# Mutating a minibinder against a streptococcal GDSL-type esterase

The target was a GDSL-type esterase/lipase family protein from Streptococcus pyogenes, possibly just one domain of it.

Target sequence: MLEIVSEELRHYQEQKLIEYRNKNQLAPKGGIVFAGDSLIEFFPLKKAFGSCLPIINRGIAGIDSQWLLRHFSVQITDLEPKHIFLLIGCNDIGLGYDKCHIVKTIVELISQIRSHCVYSQIYLLSLLPVSNNPRYQKTIKIRTDAMIDA

Starting minibinder: PRVKFVRMKLLDLPHAESPQEEFNLTLVLAVARAVDDESIRRQLKAGGLKYFQEQGYTREEFDEAIAAAQ

Co-folded model of the target and the binder:
Amino acid sequence: MLEIVSEELRHYQEQKLIEYRNKNQLAPKGGIVFAGDSLIEFFPLKKAFGSCLPIINRGIAGIDSQWLLRHFSVQITDLEPKHIFLLIGCNDIGLGYDKCHIVKTIVELISQIRSHCVYSQIYLLSLLPVSNNPRYQKTIKIRTDAMIDA
Amino acid sequence: PRVKFVRMKLLDLPHAESPQEEFNLTLVLAVARAVDDESIRRQLKAGGLKYFQEQGYTREEFDEAIAAAQ
Repeated sequence: MLEIVSEELRHYQEQKLIEYRNKNQLAPKGGIVFAGDSLIEFFPLKKAFGSCLPIINRGIAGIDSQWLLRHFSVQITDLEPKHIFLLIGCNDIGLGYDKCHIVKTIVELISQIRSHCVYSQIYLLSLLPVSNNPRYQKTIKIRTDAMIDA
Repeated sequence: PRVKFVRMKLLDLPHAESPQEEFNLTLVLAVARAVDDESIRRQLKAGGLKYFQEQGYTREEFDEAIAAAQ
């Protein structure tokens, strides 16, 4: 689906990062952060969980794990979260990255997050198979590798 | 543990009308089960139940989905 990142999509991602950097100045710290790609960005947090908890969406459509490794400060750690839900890797697969490399990138990302947010609980969410035929082909391998690092 | 792996299990959710809706419902179940803080987990379950009911599910269907998402 996202095998090539267009200039329009790249511009969108850069503008979202600027938007999030600005929103971080007023955002509550110590809450719950959801970070990832379009699946997270378009998840309706307020509708699904209400407004009583400090739950913050920091998804950006089309990003891969390398993007998040470069920008986790803005999307995650600057918010000083107590709980972090992380779903990333689908676009890495669509861009043709080797699965071993994807796992290594996610492992490094988690290491960086842990070093900046020592007391945070990180919830690494597994990737889902394509909806019409729910097989766990690539998701199972990536989840197993990520669990070994924990 | 500082890192918890959370399996996103795709269930048969008959009211979901798109892949995004299917993901949304699946994520609600995973989050509502996974959070370590009991007070937060209760609040997320309550919100999740309301979200499911707005999509046409009963409380019993939500409870079964939560159990099956293990």

All structures and binding outcomes here were computed, and none was checked by experiment.

## The strand and the loops

The first step was L10Q, in the loop after the binder's strand. With it in place, predicted binding was about the same as for the working design, at this point the starting sequence. Leucine had only grazed target L128 and S131, and glutamine brushed just as lightly against target L128, P129, V130 and N132. Neither was well seated, which may be why polarity mattered little. L10 stayed.

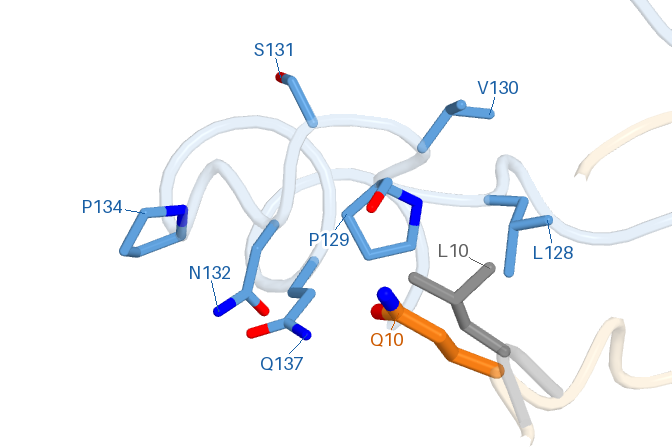
L10Q near target L128, P129, V130, S131 and N132, with the old side chain gray, the new one orange and the target's residues blue. Dashes in these pictures mark polar contacts in a single prediction; only those that persist from model to model count as bonds in the text.

Next came D36H, in the loop after helix 1. Against the working design, the predicted advantage went to the working design by a wide margin. The backbone of D36 had hydrogen-bonded to target Y123; histidine lost that bond and leaned on target Q121. Binder L27 also lost target L125, and binder M8 rearranged its contacts. Aspartate often stabilizes turns, so it may have held this loop in shape. It was retained.

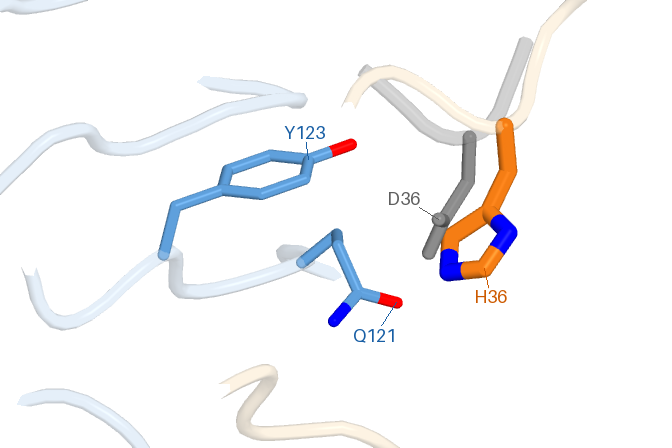
D36H with target Q121 and Y123.

The short version for F5L, in the strand: likely worse binding. Phenylalanine had rested against target L124, S126 and M147, whereas leucine kept L124 and picked up T144. Binder M8 also stopped packing against target S126. The broad, flat ring probably covered this surface better than a smaller branched side chain, and F5 stayed.

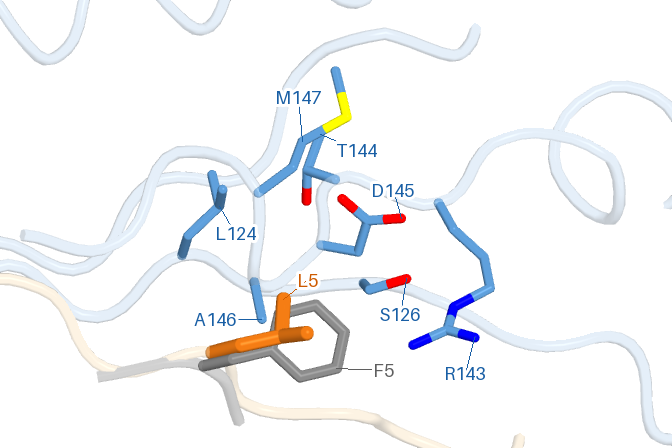
F5L with target L124, S126, T144 and M147.

## The helices and position 7

Once L44F was made in helix 2, the binder was predicted to grip about as tightly as the working design. Leucine had touched target F49 and L53, and phenylalanine extended that to target I32, I55 and F85. This greasy patch evidently had room for a ring, but the extra contact brought no clear gain, so the mutation was not adopted.

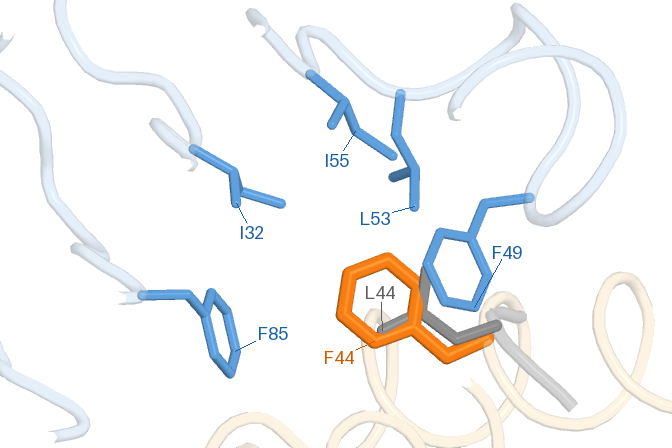
L44F among target I32, F49, L53, I55 and F85.

With E54R in place, also in helix 2, modelled binding was essentially unchanged. Glutamate had only skimmed target K47, while arginine hydrogen-bonded to that residue's backbone. A bond at the rim competes with water, which may explain why it earned so little. E54 stayed.

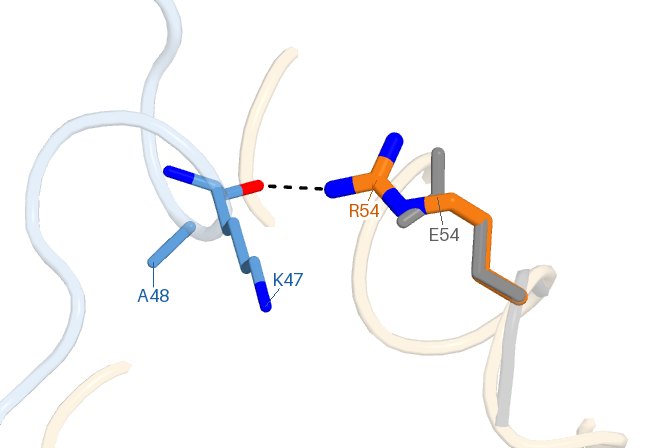
E54R beside target K47 and A48.

R7E, just past the strand, versus the working design: a predicted tie. Both arginine and glutamate made only glancing contact with target S126. Since even reversing the charge made little difference, this side chain probably contributed little to the interface. R7 was left as it was.

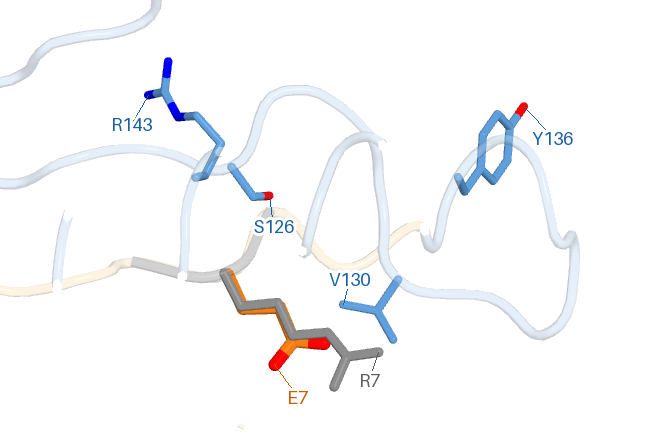
R7E with target S126, V130, Y136 and R143.

For V28Y, in helix 1, the short version was weaker predicted binding. Valine had nestled against target F43 and F49; tyrosine kept F49 but traded F43 for A48. Nearby, binder L27 lost target F34 and binder V35 lost target F85. The large ring seems to have disturbed the fit of the helix against this aromatic cluster, and V28 remained.

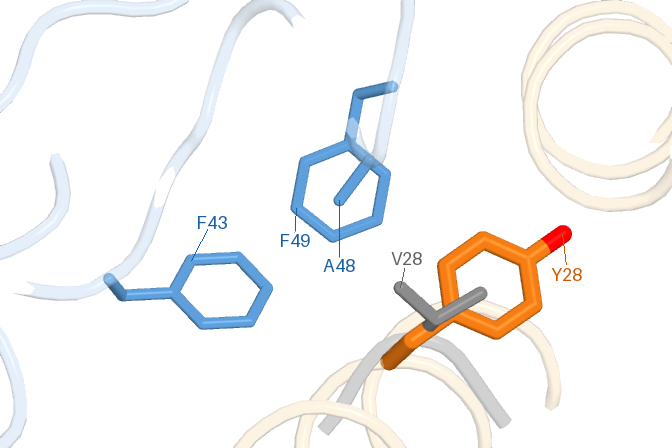
V28Y with target F43, A48 and F49.

Once L44V was made, the expected grip was about as tight as the working design's. The shorter valine still reached target F49 but no longer L53. Shrinking this side chain seemed to matter as little as enlarging it had, and the mutation was set aside.

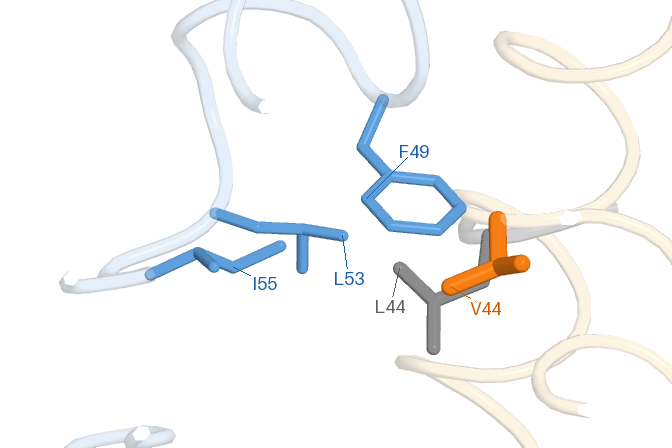
L44V near target F49, L53 and I55.

With L44I in place, computed binding again matched the working design. Isoleucine touched target F49 and L53, just as leucine did. All the hydrophobic residues tried here reached F49, suggesting that covering it was enough, whatever the side chain's shape. The starting sequence was still the working design.

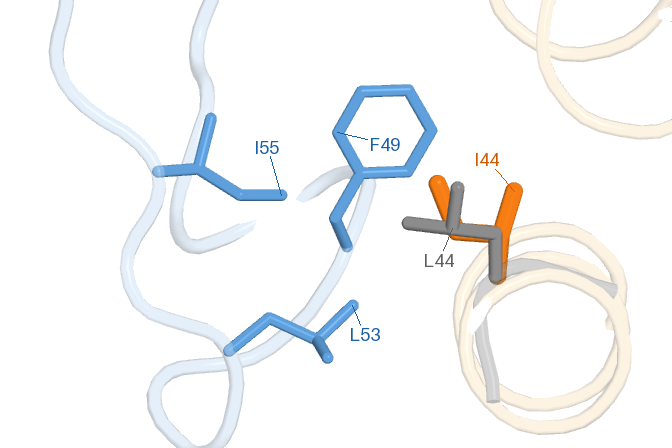
L44I near target F49, L53 and I55.

## The N-terminus and helix 1

P1S, at the binder's N-terminus, versus the working design: predicted advantage to the variant. Proline had hardly reached target Q121. Serine hydrogen-bonded to target R114 through both side chain and backbone, paired its backbone with that of target V118, and lay against R114, V118 and S120. Binder R2 also gained a backbone pairing with target S120.

Replacing the rigid proline probably let the end of the strand settle against the target and extend the pairing, with the hydroxyl adding a polar anchor. P1S was carried forward into the working design.

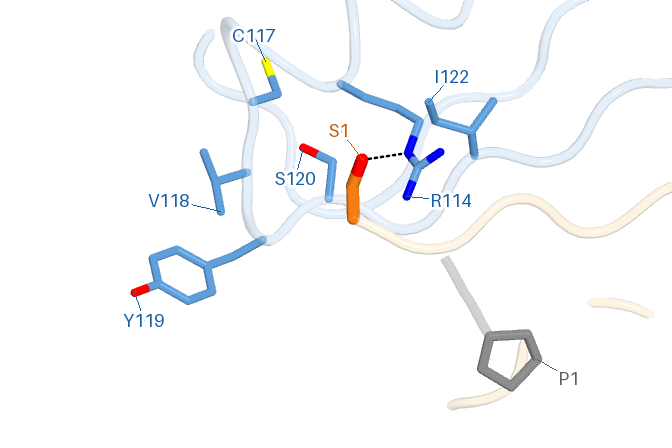
P1S with target R114, V118 and S120, the old binder laid onto the new pose.

The short version for L27R, in helix 1: likely much worse binding. Leucine had been tucked against target F43 and L125. Arginine left both, touching target F49 and hydrogen-bonding to the backbone of target A48. The whole binder shifted, and its S1 lost the hydrogen bonds to target R114 and V118. Burying a charge among nonpolar side chains is costly, which plausibly drove the move. L27 stayed.

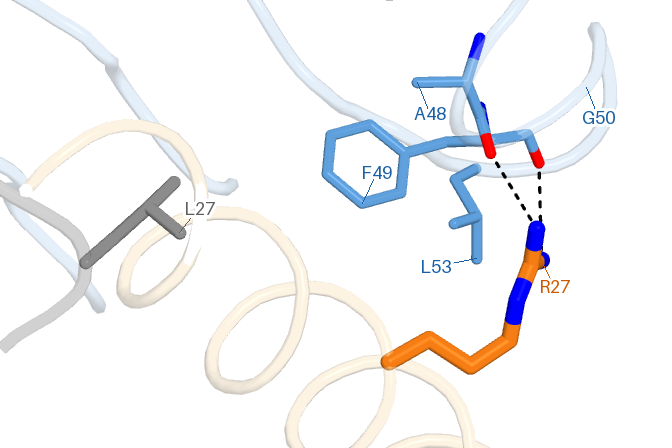
L27R with target A48, F49, G50 and L53, the old binder laid onto the new pose.

## The helices and their adjoining loops

Once Y51F was made in helix 2, the binder was expected to hold on about as tightly as the working design. Both rings lay against target P44, K47 and A48, so the tyrosine hydroxyl appeared dispensable. Binder G48 lost a backbone hydrogen bond to target A48 without evident cost. Y51 was kept.

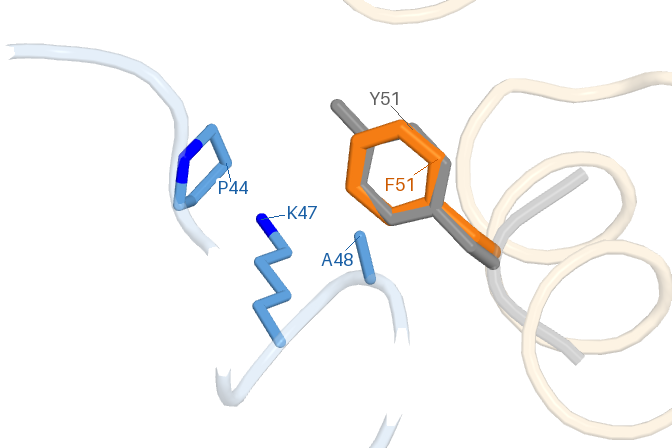
Y51F against target P44, K47 and A48.

With D36M in place, predicted binding was far weaker than for the working design. Methionine found target I32 and P54, but the backbone hydrogen bond to target Y123 disappeared, and binder S1 lost part of its hold on target R114, V118 and S120. Histidine and methionine had now both given up the Y123 bond, supporting the inference that aspartate set the loop's geometry in a way new packing could not replace. D36 stayed.

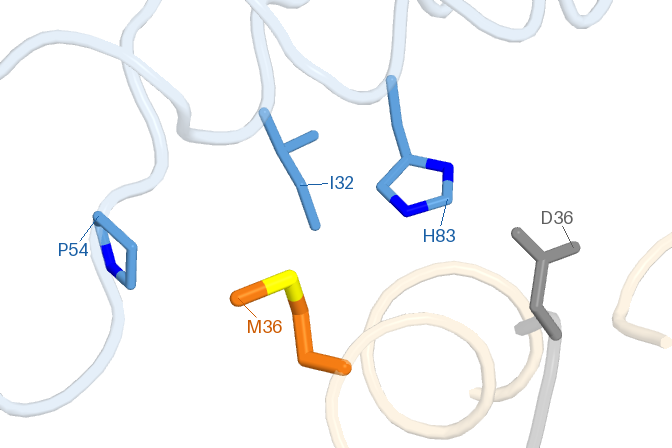
D36M with target I32, P54 and H83, the old binder laid onto the new pose.

E22Y, in helix 1, came out level with the working design in predicted binding. Glutamate had rested against target Y136, whereas tyrosine found no lasting contact. Either that contact was worth little, or a new one between binder F5 and target M147 offset its loss. The mutation was dropped.

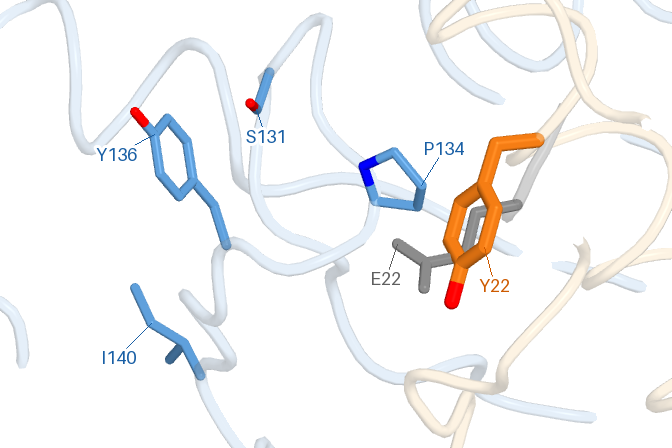
E22Y near target S131, P134, Y136 and I140.

The short version for G47E, in helix 2: likely better binding. Glycine had only brushed target A48 and F49, while glutamate lay against target F49 and G50. Elsewhere, the backbone of binder L13 gained a hydrogen bond to target R135 and binder N24 gained contact with target P44, though binder G48 lost its backbone bond to target A48.

No salt bridge appeared at position 47, so the benefit may have come from the side chain's methylenes covering F49, or from a steadier helix without glycine. G47E joined P1S in the working design.

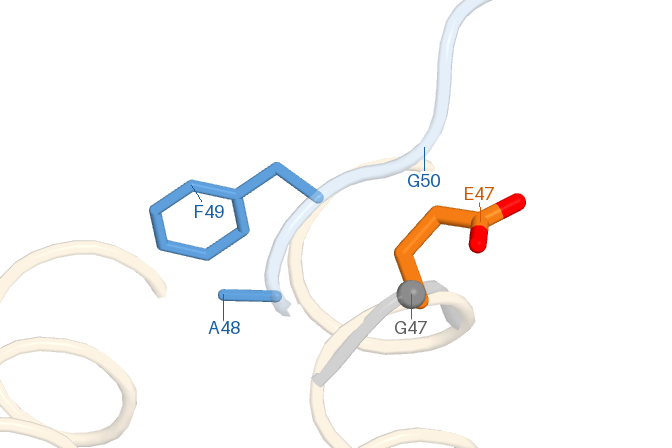
G47E with target A48, F49 and G50.

Once Y51F was made again, now alongside G47E, the modelled grip was about as tight as the working design's. Phenylalanine preserved tyrosine's contacts with target P44, K47 and A48, again pointing to the ring as the useful part. Binder L13 and A16 lost backbone hydrogen bonds to target R135 with no clear penalty. Y51 remained.

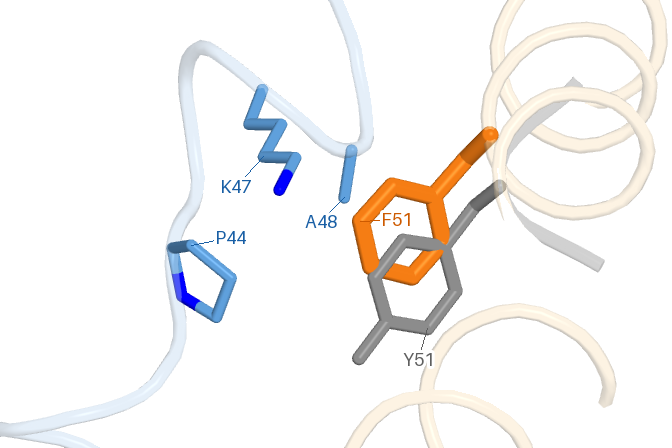
Y51F, in the design carrying G47E, against target P44, K47 and A48.

With A34N in place at the end of helix 1, predicted binding stayed about the same. Alanine had sat against target Y123, which the larger, polar asparagine only grazed. Binder R2 gained a hydrogen bond to target Q121 and binder Q20 reached target F42, while binder L13 lost its bond to target R135. These small changes may have cancelled out, and A34 was kept.

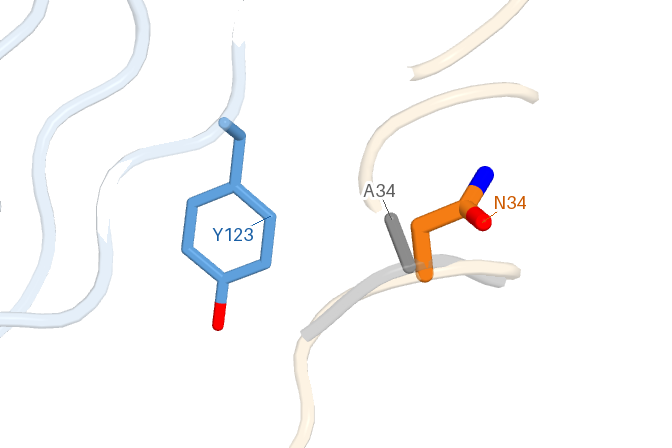
A34N beside target Y123.

## The whole interface

The best design overall was P1S/G47E, with a confidently modelled interface and better predicted binding than the starting minibinder.

Final sequence: SRVKFVRMKLLDLPHAESPQEEFNLTLVLAVARAVDDESIRRQLKAEGLKYFQEQGYTREEFDEAIAAAQ

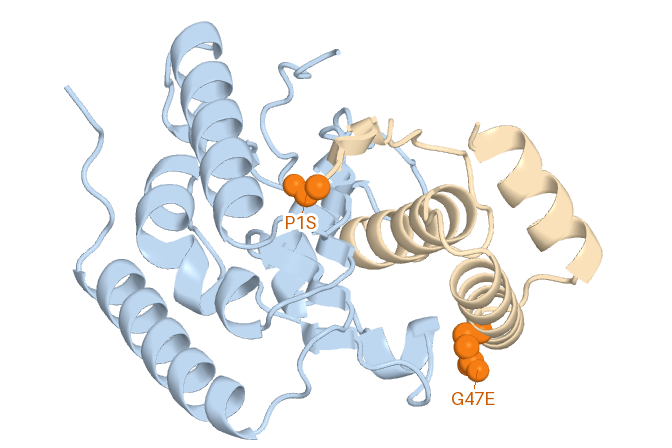
The final complex, with the target pale blue, the binder pale orange and the side chains that differ from the start as orange spheres.

The predictions favored a binder whose strand paired with the target's backbone, through R2, K4 and V6, along target S120 to S126. Serine beat proline at binder position 1, where it extended that pairing and engaged target R114. At position 5, an aromatic ring against target L124 and S126 did better than leucine.

Helix 1 supplied the hydrophobic core, with binder L27, V28 and V31 against the target patch of F34, F43, F49, F85 and L125. The predictions favored leucine at 27 and compact valine at 28, followed by aspartate at 36, whose backbone bonded to target Y123. Binder V3, M8, F23 and V31 made nonpolar contacts too, but were never varied.

Helix 2 was more forgiving. Position 44 accepted every hydrophobic residue tried, position 51 took either tyrosine or phenylalanine, and position 47 did better with glutamate than glycine beside target F49 and G50. The mutations at binder positions 7, 10, 22, 34 and 54 made little predicted difference.

The changes to avoid, going by these predictions, were a positive charge at binder position 27, a bulky ring at 28, loss of the ring at 5, and histidine or methionine in place of D36. Extra contacts alone were a poor guide: the mutations predicted to help both seated a residue that had scarcely reached the target, while leaving the core in place.